Side-chain substitutions in a nanobody against a Bacteroidales barrel protein

The target was a stress-response A/B barrel domain-containing protein from Bacteroidales, or possibly one domain of it: MLKHVVLFSLDGFETQEEKLIVLAKIKLELERLPESISALRSMKVSVNENPKESYDFMLEALVESIEALPLYADHPDHVEVVRSLIKPYLKARACVDYSVE

The binder began as this nanobody: QVQLVESGGGMVQPGGSLRLSCAASGFIIRNATMHWVRRAPGKGPEWVSTISSDDGSTSYADSVEGRFTISRDNAKNTLYLQMNSLKPEDTALYYCAKQTKGKGKRIKFYWGQGTQVTVSS

This is the structural model for those sequences.
Amino acid sequence: MLKHVVLFSLDGFETQEEKLIVLAKIKLELERLPESISALRSMKVSVNENPKESYDFMLEALVESIEALPLYADHPDHVEVVRSLIKPYLKARACVDYSVE
Amino acid sequence: QVQLVESGGGMVQPGGSLRLSCAASGFIIRNATMHWVRRAPGKGPEWVSTISSDDGSTSYADSVEGRFTISRDNAKNTLYLQMNSLKPEDTALYYCAKQTKGKGKRIKFYWGQGTQVTVSS
């Protein structure tokens, strides 16, 4: 199995409250994706609680392999979450992929 | 013009219940995605709950799931938050938000002034 871990930094919010609502919506929509994306075995989103750190949230996606990753990444349901909720605010992205048992 | 007025806060003992209201004007509440947010003393804000405009589906923060229920009364144009099994850590200013599209692709919000909830013995 492959663990796909991505950190996101978001910007462009008028208030901290608005940022928190958008982060909550991102978490909910991403964590629902295994219900419709068969290649995605699991999804966990964790929101940063340390205001001294620059990344706002992390996702952990579990897929079969690096070769299977596009089945999740290019799935219309994932693309729609990225387009509507992440891309409008995206400042920075970092990713690590590694094998797990 | 969009206005949101929260009410129903107060002092309650641990284990007690409160029902918060958010009276909406200037828009039809059924057509809007609505949220509850809280800010505890000396802490940053925390998202609490959302009710979706499309299918009325609801969602909750882990800290309140199973204890809080978001709902709306479309005839009264009012959003509710039923809070059961209240704990001291639920003490906060609670306010509602209307989600809408802002300029460009970004989400914009309208906010109420909030209602205070205090849970202490």

The modelled site comprised helical surface and neighbouring loops. The nanobody's framework lay along the target helix bearing E17, I21 and L28, while its third complementarity-determining region (CDR3) reached from that helix to target loop residues G12, P88 and Y89. Numbering is sequential along each chain and follows no antibody scheme.

All structures and outcomes came from computed predictions, not from measurement. Each design was made from, and compared with, the best so far, called the reference.

The first design combined K105W and R106N in CDR3 and was predicted to be very harmful. In the reference, both residues touched target P88, and binder R106 also lay against target G12 and Y89 and hydrogen-bonded to the backbone of G12 and P88. Asparagine probably lacked the reach to do likewise, but the variant had no reliable pose, and the bulky tryptophan may have shared the blame.

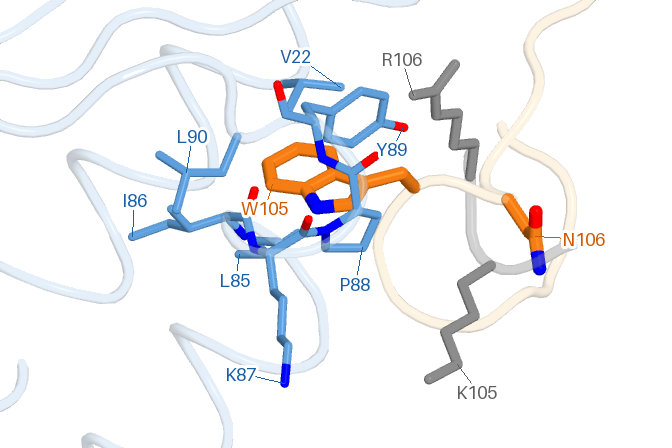
K105W and R106N laid onto the reference pose near target P88 and Y89, with old side chains gray, new ones orange and target residues blue. Here and below, any dashes link polar atoms that lie close in one sampled model; the text follows the consensus of the predictions, so the two can differ.

Pairing I107L with F109P was predicted to diminish binding greatly. Binder I107 had made a backbone hydrogen bond to target Y89, and the F109 ring had rested on target E18, I21 and V22. No dependable pose emerged. Proline removes the aromatic ring and constrains the backbone, a plausible cause, although its effect could not be separated from the leucine's.

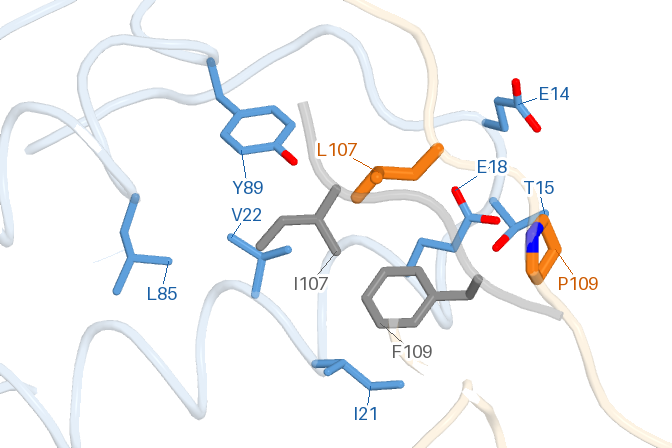
I107L and F109P laid onto the reference pose beside target E18, I21, V22 and Y89.

S59R in CDR2, together with F109I, was predicted to be damaging. The small serine had sat against target L28, a nonpolar neighbour perhaps ill suited to arginine, and isoleucine offered the target helix a less broad face than phenylalanine. With the variant's placement uncertain, either could have been responsible.

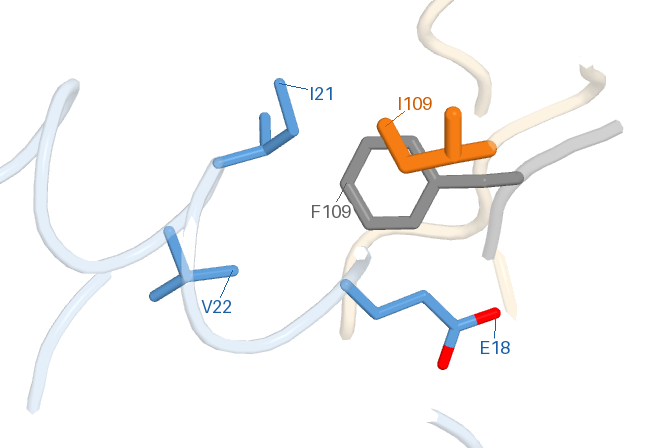
F109I with target E18, I21 and V22.

A design carrying T33D in CDR1 and K105G was predicted to boost binding. Binder T33 had lacked a steady partner, whereas aspartate formed a salt bridge with the positively charged target K25. Glycine gave up the lysine's packing against target P88 and only grazed S84 and P88. The new charge pair was an attractive explanation, but this comparison could not divide the credit. Both substitutions entered the reference.

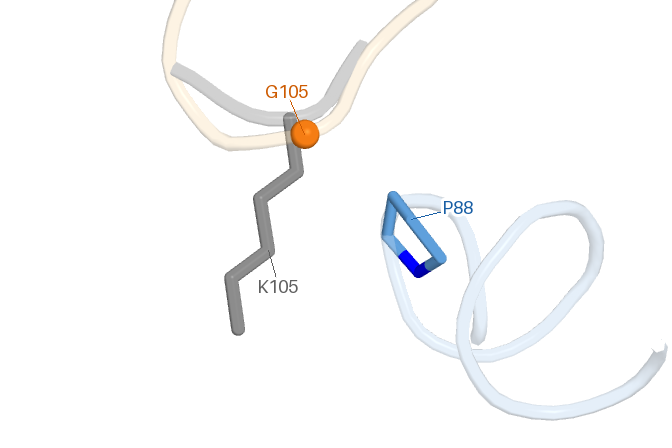
K105G beside target P88.

I107T with F109K was predicted to be severely damaging. In the updated reference, binder I107 touched target K25 and kept its backbone bond to Y89, while binder F109 still covered target E18, I21 and V22. The variant could not be placed reliably. Putting polar side chains against this largely hydrocarbon surface probably sacrificed favorable burial.

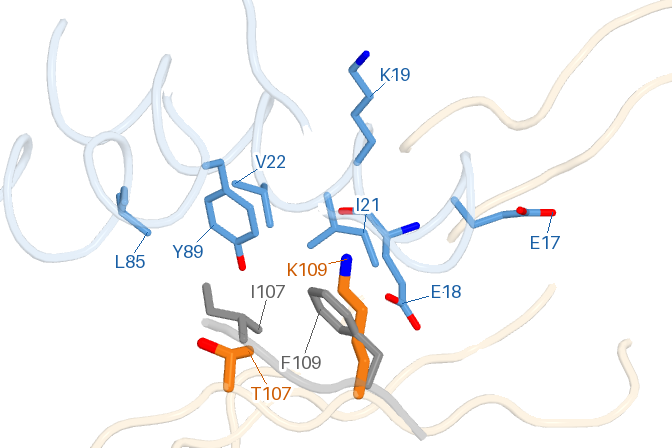
I107T and F109K laid onto the reference pose near target E18, I21, V22 and Y89.

The combination of S59M and F109Y was predicted to be very harmful. It altered the side chains facing target L28 and the E18, I21 and V22 patch, and left no trustworthy pose. Tyrosine keeps the ring but adds a hydroxyl that needs room and a partner; either that group or the larger methionine may have fitted poorly.

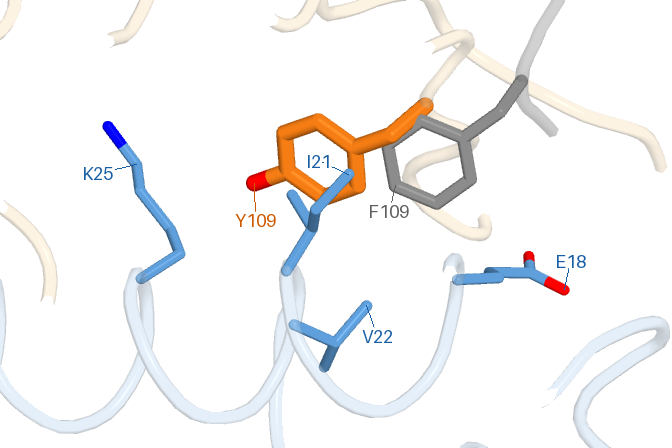
F109Y with target E18, I21, V22 and K25.

N31D in CDR1 was predicted to be harmless, leaving binding about the same. Neither asparagine nor aspartate held a steady contact with the target, so the added charge apparently had nothing to act on. It was not carried forward.

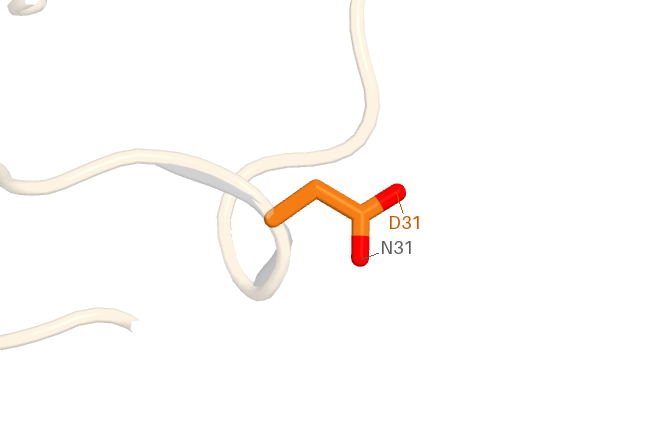
N31D, with no target residue near enough to draw.

Together, D55E in CDR2 and Q99E in CDR3 were predicted to be advantageous. Binder Q99 already lay against target K25, and the similarly shaped glutamate kept that contact while adding a salt bridge. Position 55 had no steady partner before or after, and binder W111 lost its contact with target E18. Further charge pairing with K25 was the likelier source of the gain, though it was not isolated. This design became the reference.

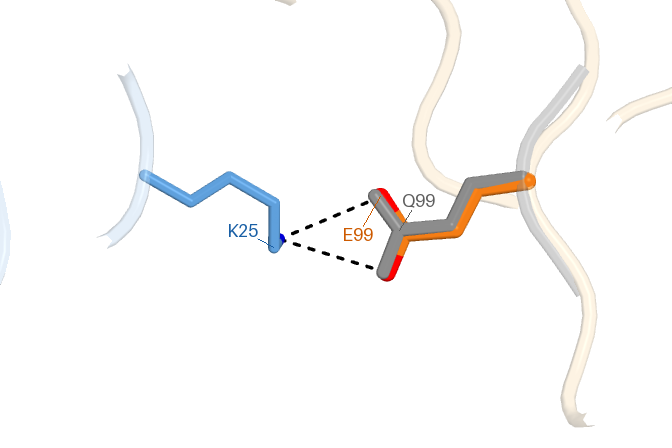
Q99E beside target K25.

E99Y plus R106S was predicted to diminish binding sharply. Tyrosine removed the charge that had paired with target K25, and serine was presumably too short to replace arginine across target G12, P88 and Y89. No reliable pose was available to suggest which loss mattered more.

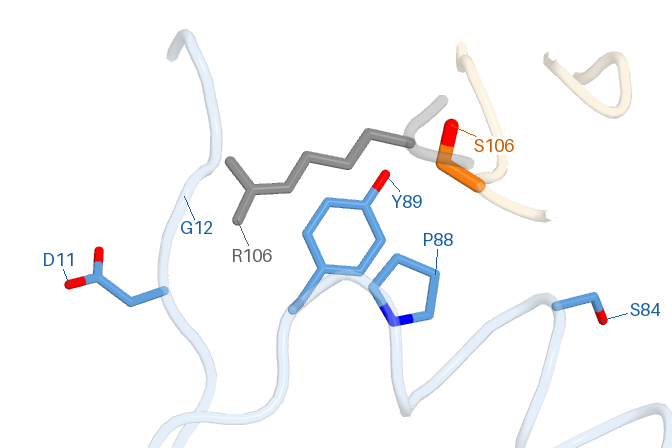
R106S with target D11, G12, P88 and Y89.

On its own, R106I was predicted to be harmful. Isoleucine still touched target P88, but lost the contacts with G12 and Y89 and the hydrogen bonds to the target backbone. Binder W111 regained target E18, which did not compensate. These loops seemed to need arginine's length and hydrogen-bond donors, both absent from a short hydrocarbon side chain.

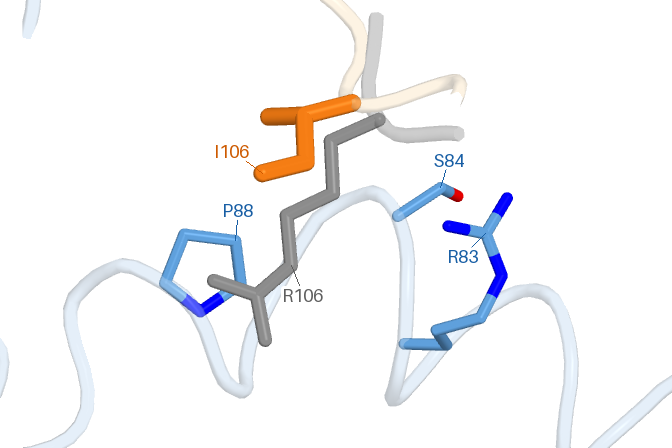
R106I near target R83, S84 and P88, with the old binder laid onto the new pose.

The single substitution I107F was predicted to be helpful. Isoleucine had by now been in contact with target V22 and K25. Phenylalanine preserved those contacts and the backbone hydrogen bond to target Y89, and extended its packing to L85 and Y89. The larger ring apparently filled the nonpolar space between these parts of the target more completely, and it was kept in the new reference.

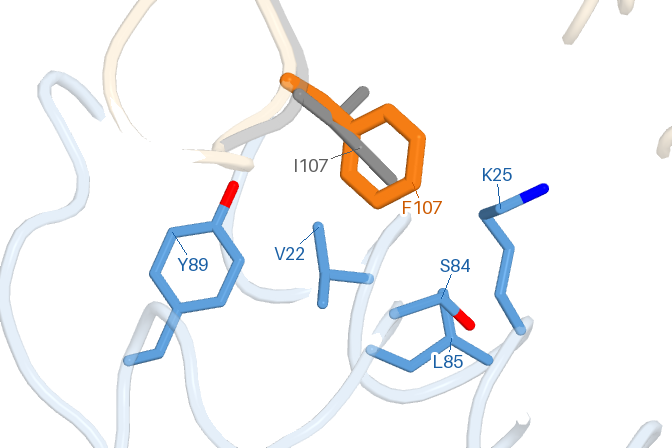
I107F among target V22, K25, L85 and Y89.

G104H combined with R106M was predicted to be highly damaging. Binder G104 had only brushed target P88, whereas R106 had bonded to the target's loop backbone. Methionine is long but cannot donate those hydrogen bonds, and histidine may have disturbed CDR3. Both explanations remained tentative without a dependable pose.

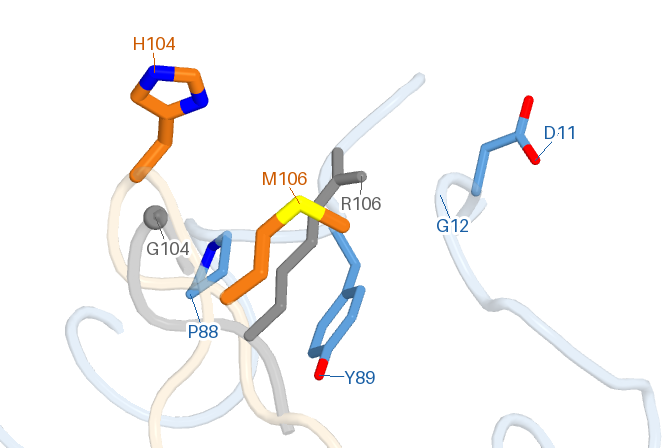
G104H and R106M with target D11, G12, P88 and Y89.

A design with E99D and F109Y was predicted to diminish binding greatly. Aspartate kept the charge but shortened the reach toward target K25, while tyrosine again brought a hydroxyl to the patch around target I21 and V22. The pose was unresolved. Both designs containing F109Y had fared badly, which cast suspicion on it without isolating it.

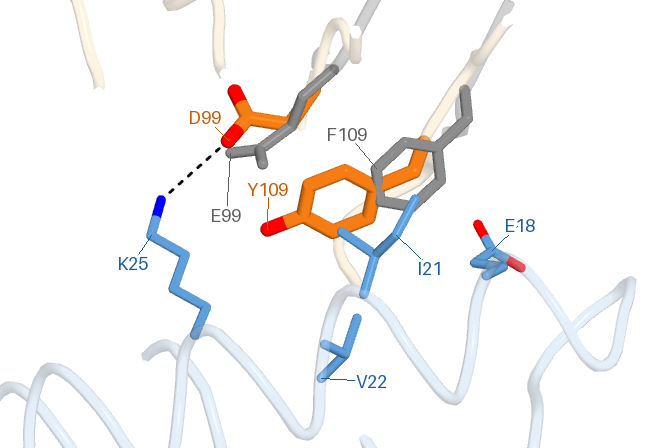
E99D and F109Y with target E18, I21, V22 and K25.

E99Q alongside F109I was predicted to be very harmful. Glutamine left target K25 for I21, losing the salt bridge, and isoleucine retained only I21 of the ring's former partners. The pose shifted: binder V37 lost target I21, and binder R106 lost its packing on target G12 and its bond to the P88 backbone. New contacts from binder W47, S57 and D62 to target K27, R32 and K44, respectively, did not make up the difference.

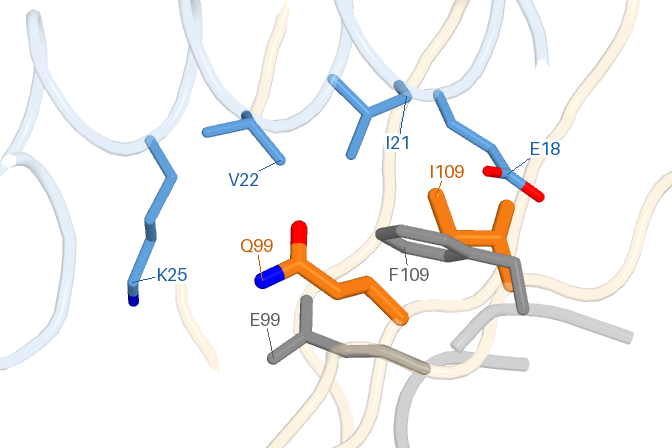
E99Q and F109I with target E18, I21, V22 and K25.

F107Y was predicted to be damaging. Tyrosine kept contact with target K25 and L85 and the backbone bond to Y89, but no longer packed against V22 or Y89. Binder Y95 gained packing and a hydrogen bond with target E17, to no net benefit. The added hydroxyl probably kept the ring from settling into its nonpolar surroundings.

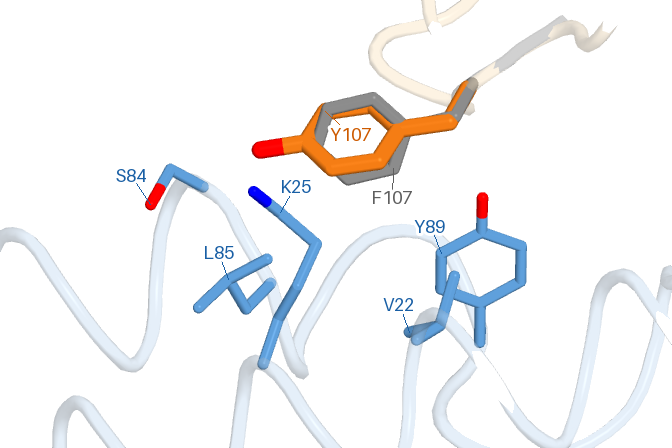
F107Y among target V22, K25, L85 and Y89.

G104A was predicted to be tolerated, with no clear gain or loss. Alanine, like glycine, merely skimmed target P88, suggesting that a methyl group had room here but little to pack against. The reference retained glycine.

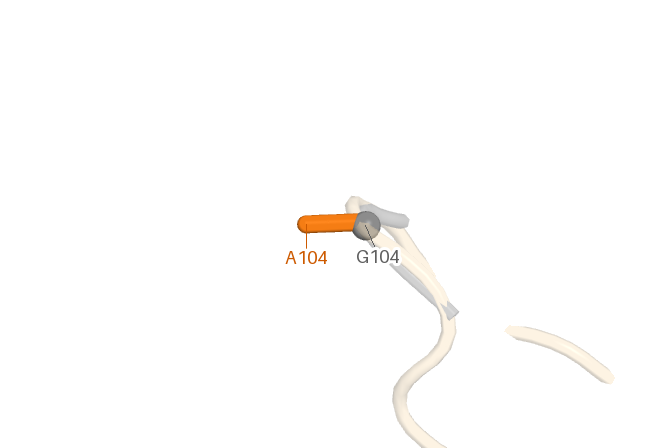
G104A, with no target residue within drawing distance.

F109V alone was predicted to diminish binding severely. Valine touched target I21 but missed E18 and V22, and the pose moved. Binder E99 picked up target I21, while binder V37 lost it and R106 again lost its packing on target G12 and its bond to P88. The resemblance to the design with E99Q and F109I suggested that the ring helped position the whole nanobody.

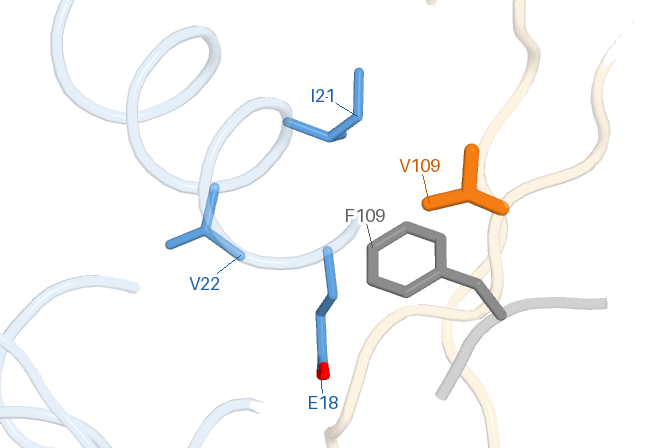
F109V with target E18, I21 and V22.

The reversion G105K was predicted to be harmful. Glycine had lightly touched target S84 and P88, whereas lysine brought its positive charge close to target R83. Repulsion was the likely cause, implying that removing this lysine may have contributed to the earlier gain alongside T33D. Glycine stayed.

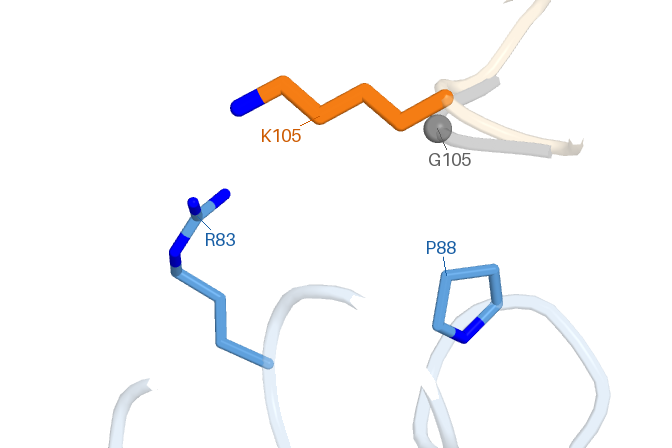
G105K near target R83 and P88.

The best design overall carried T33D, D55E, Q99E, K105G and I107F: QVQLVESGGGMVQPGGSLRLSCAASGFIIRNADMHWVRRAPGKGPEWVSTISSDEGSTSYADSVEGRFTISRDNAKNTLYLQMNSLKPEDTALYYCAKETKGKGGRFKFYWGQGTQVTVSS

Together these substitutions were predicted to boost binding greatly over the start, although the modelled interface was only moderately certain.

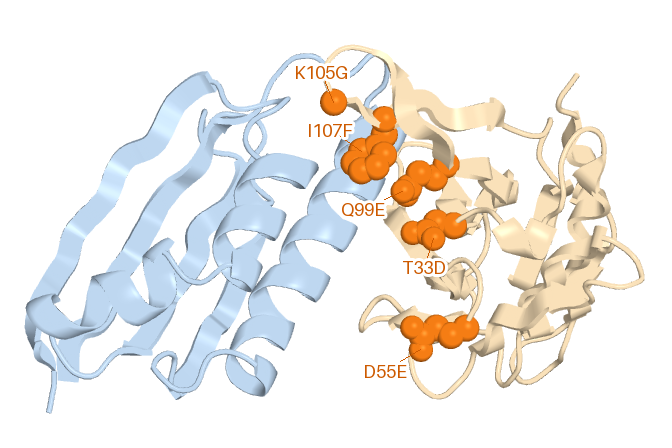
The whole final complex, with the target pale blue, the binder pale orange and side chains that differ from the start as orange spheres.

For this target, the predictions favored phenylalanine at binder position 109, over target E18, I21 and V22, and at 107, among target V22, K25, L85 and Y89. They favored arginine at 106 to hydrogen-bond with the target's loop backbone, and designs with aspartate at 33 and glutamate at 99 to pair with target K25, although neither acid was tested alone. Binder H35, V37, P45, W47 and W111 packed along the target helix and R39 paired with target E17, but none was varied. The changes to avoid were smaller or more polar side chains at 107 and 109, loss of the arginine at 106, and a positive charge at 105 near target R83, where glycine was preferred.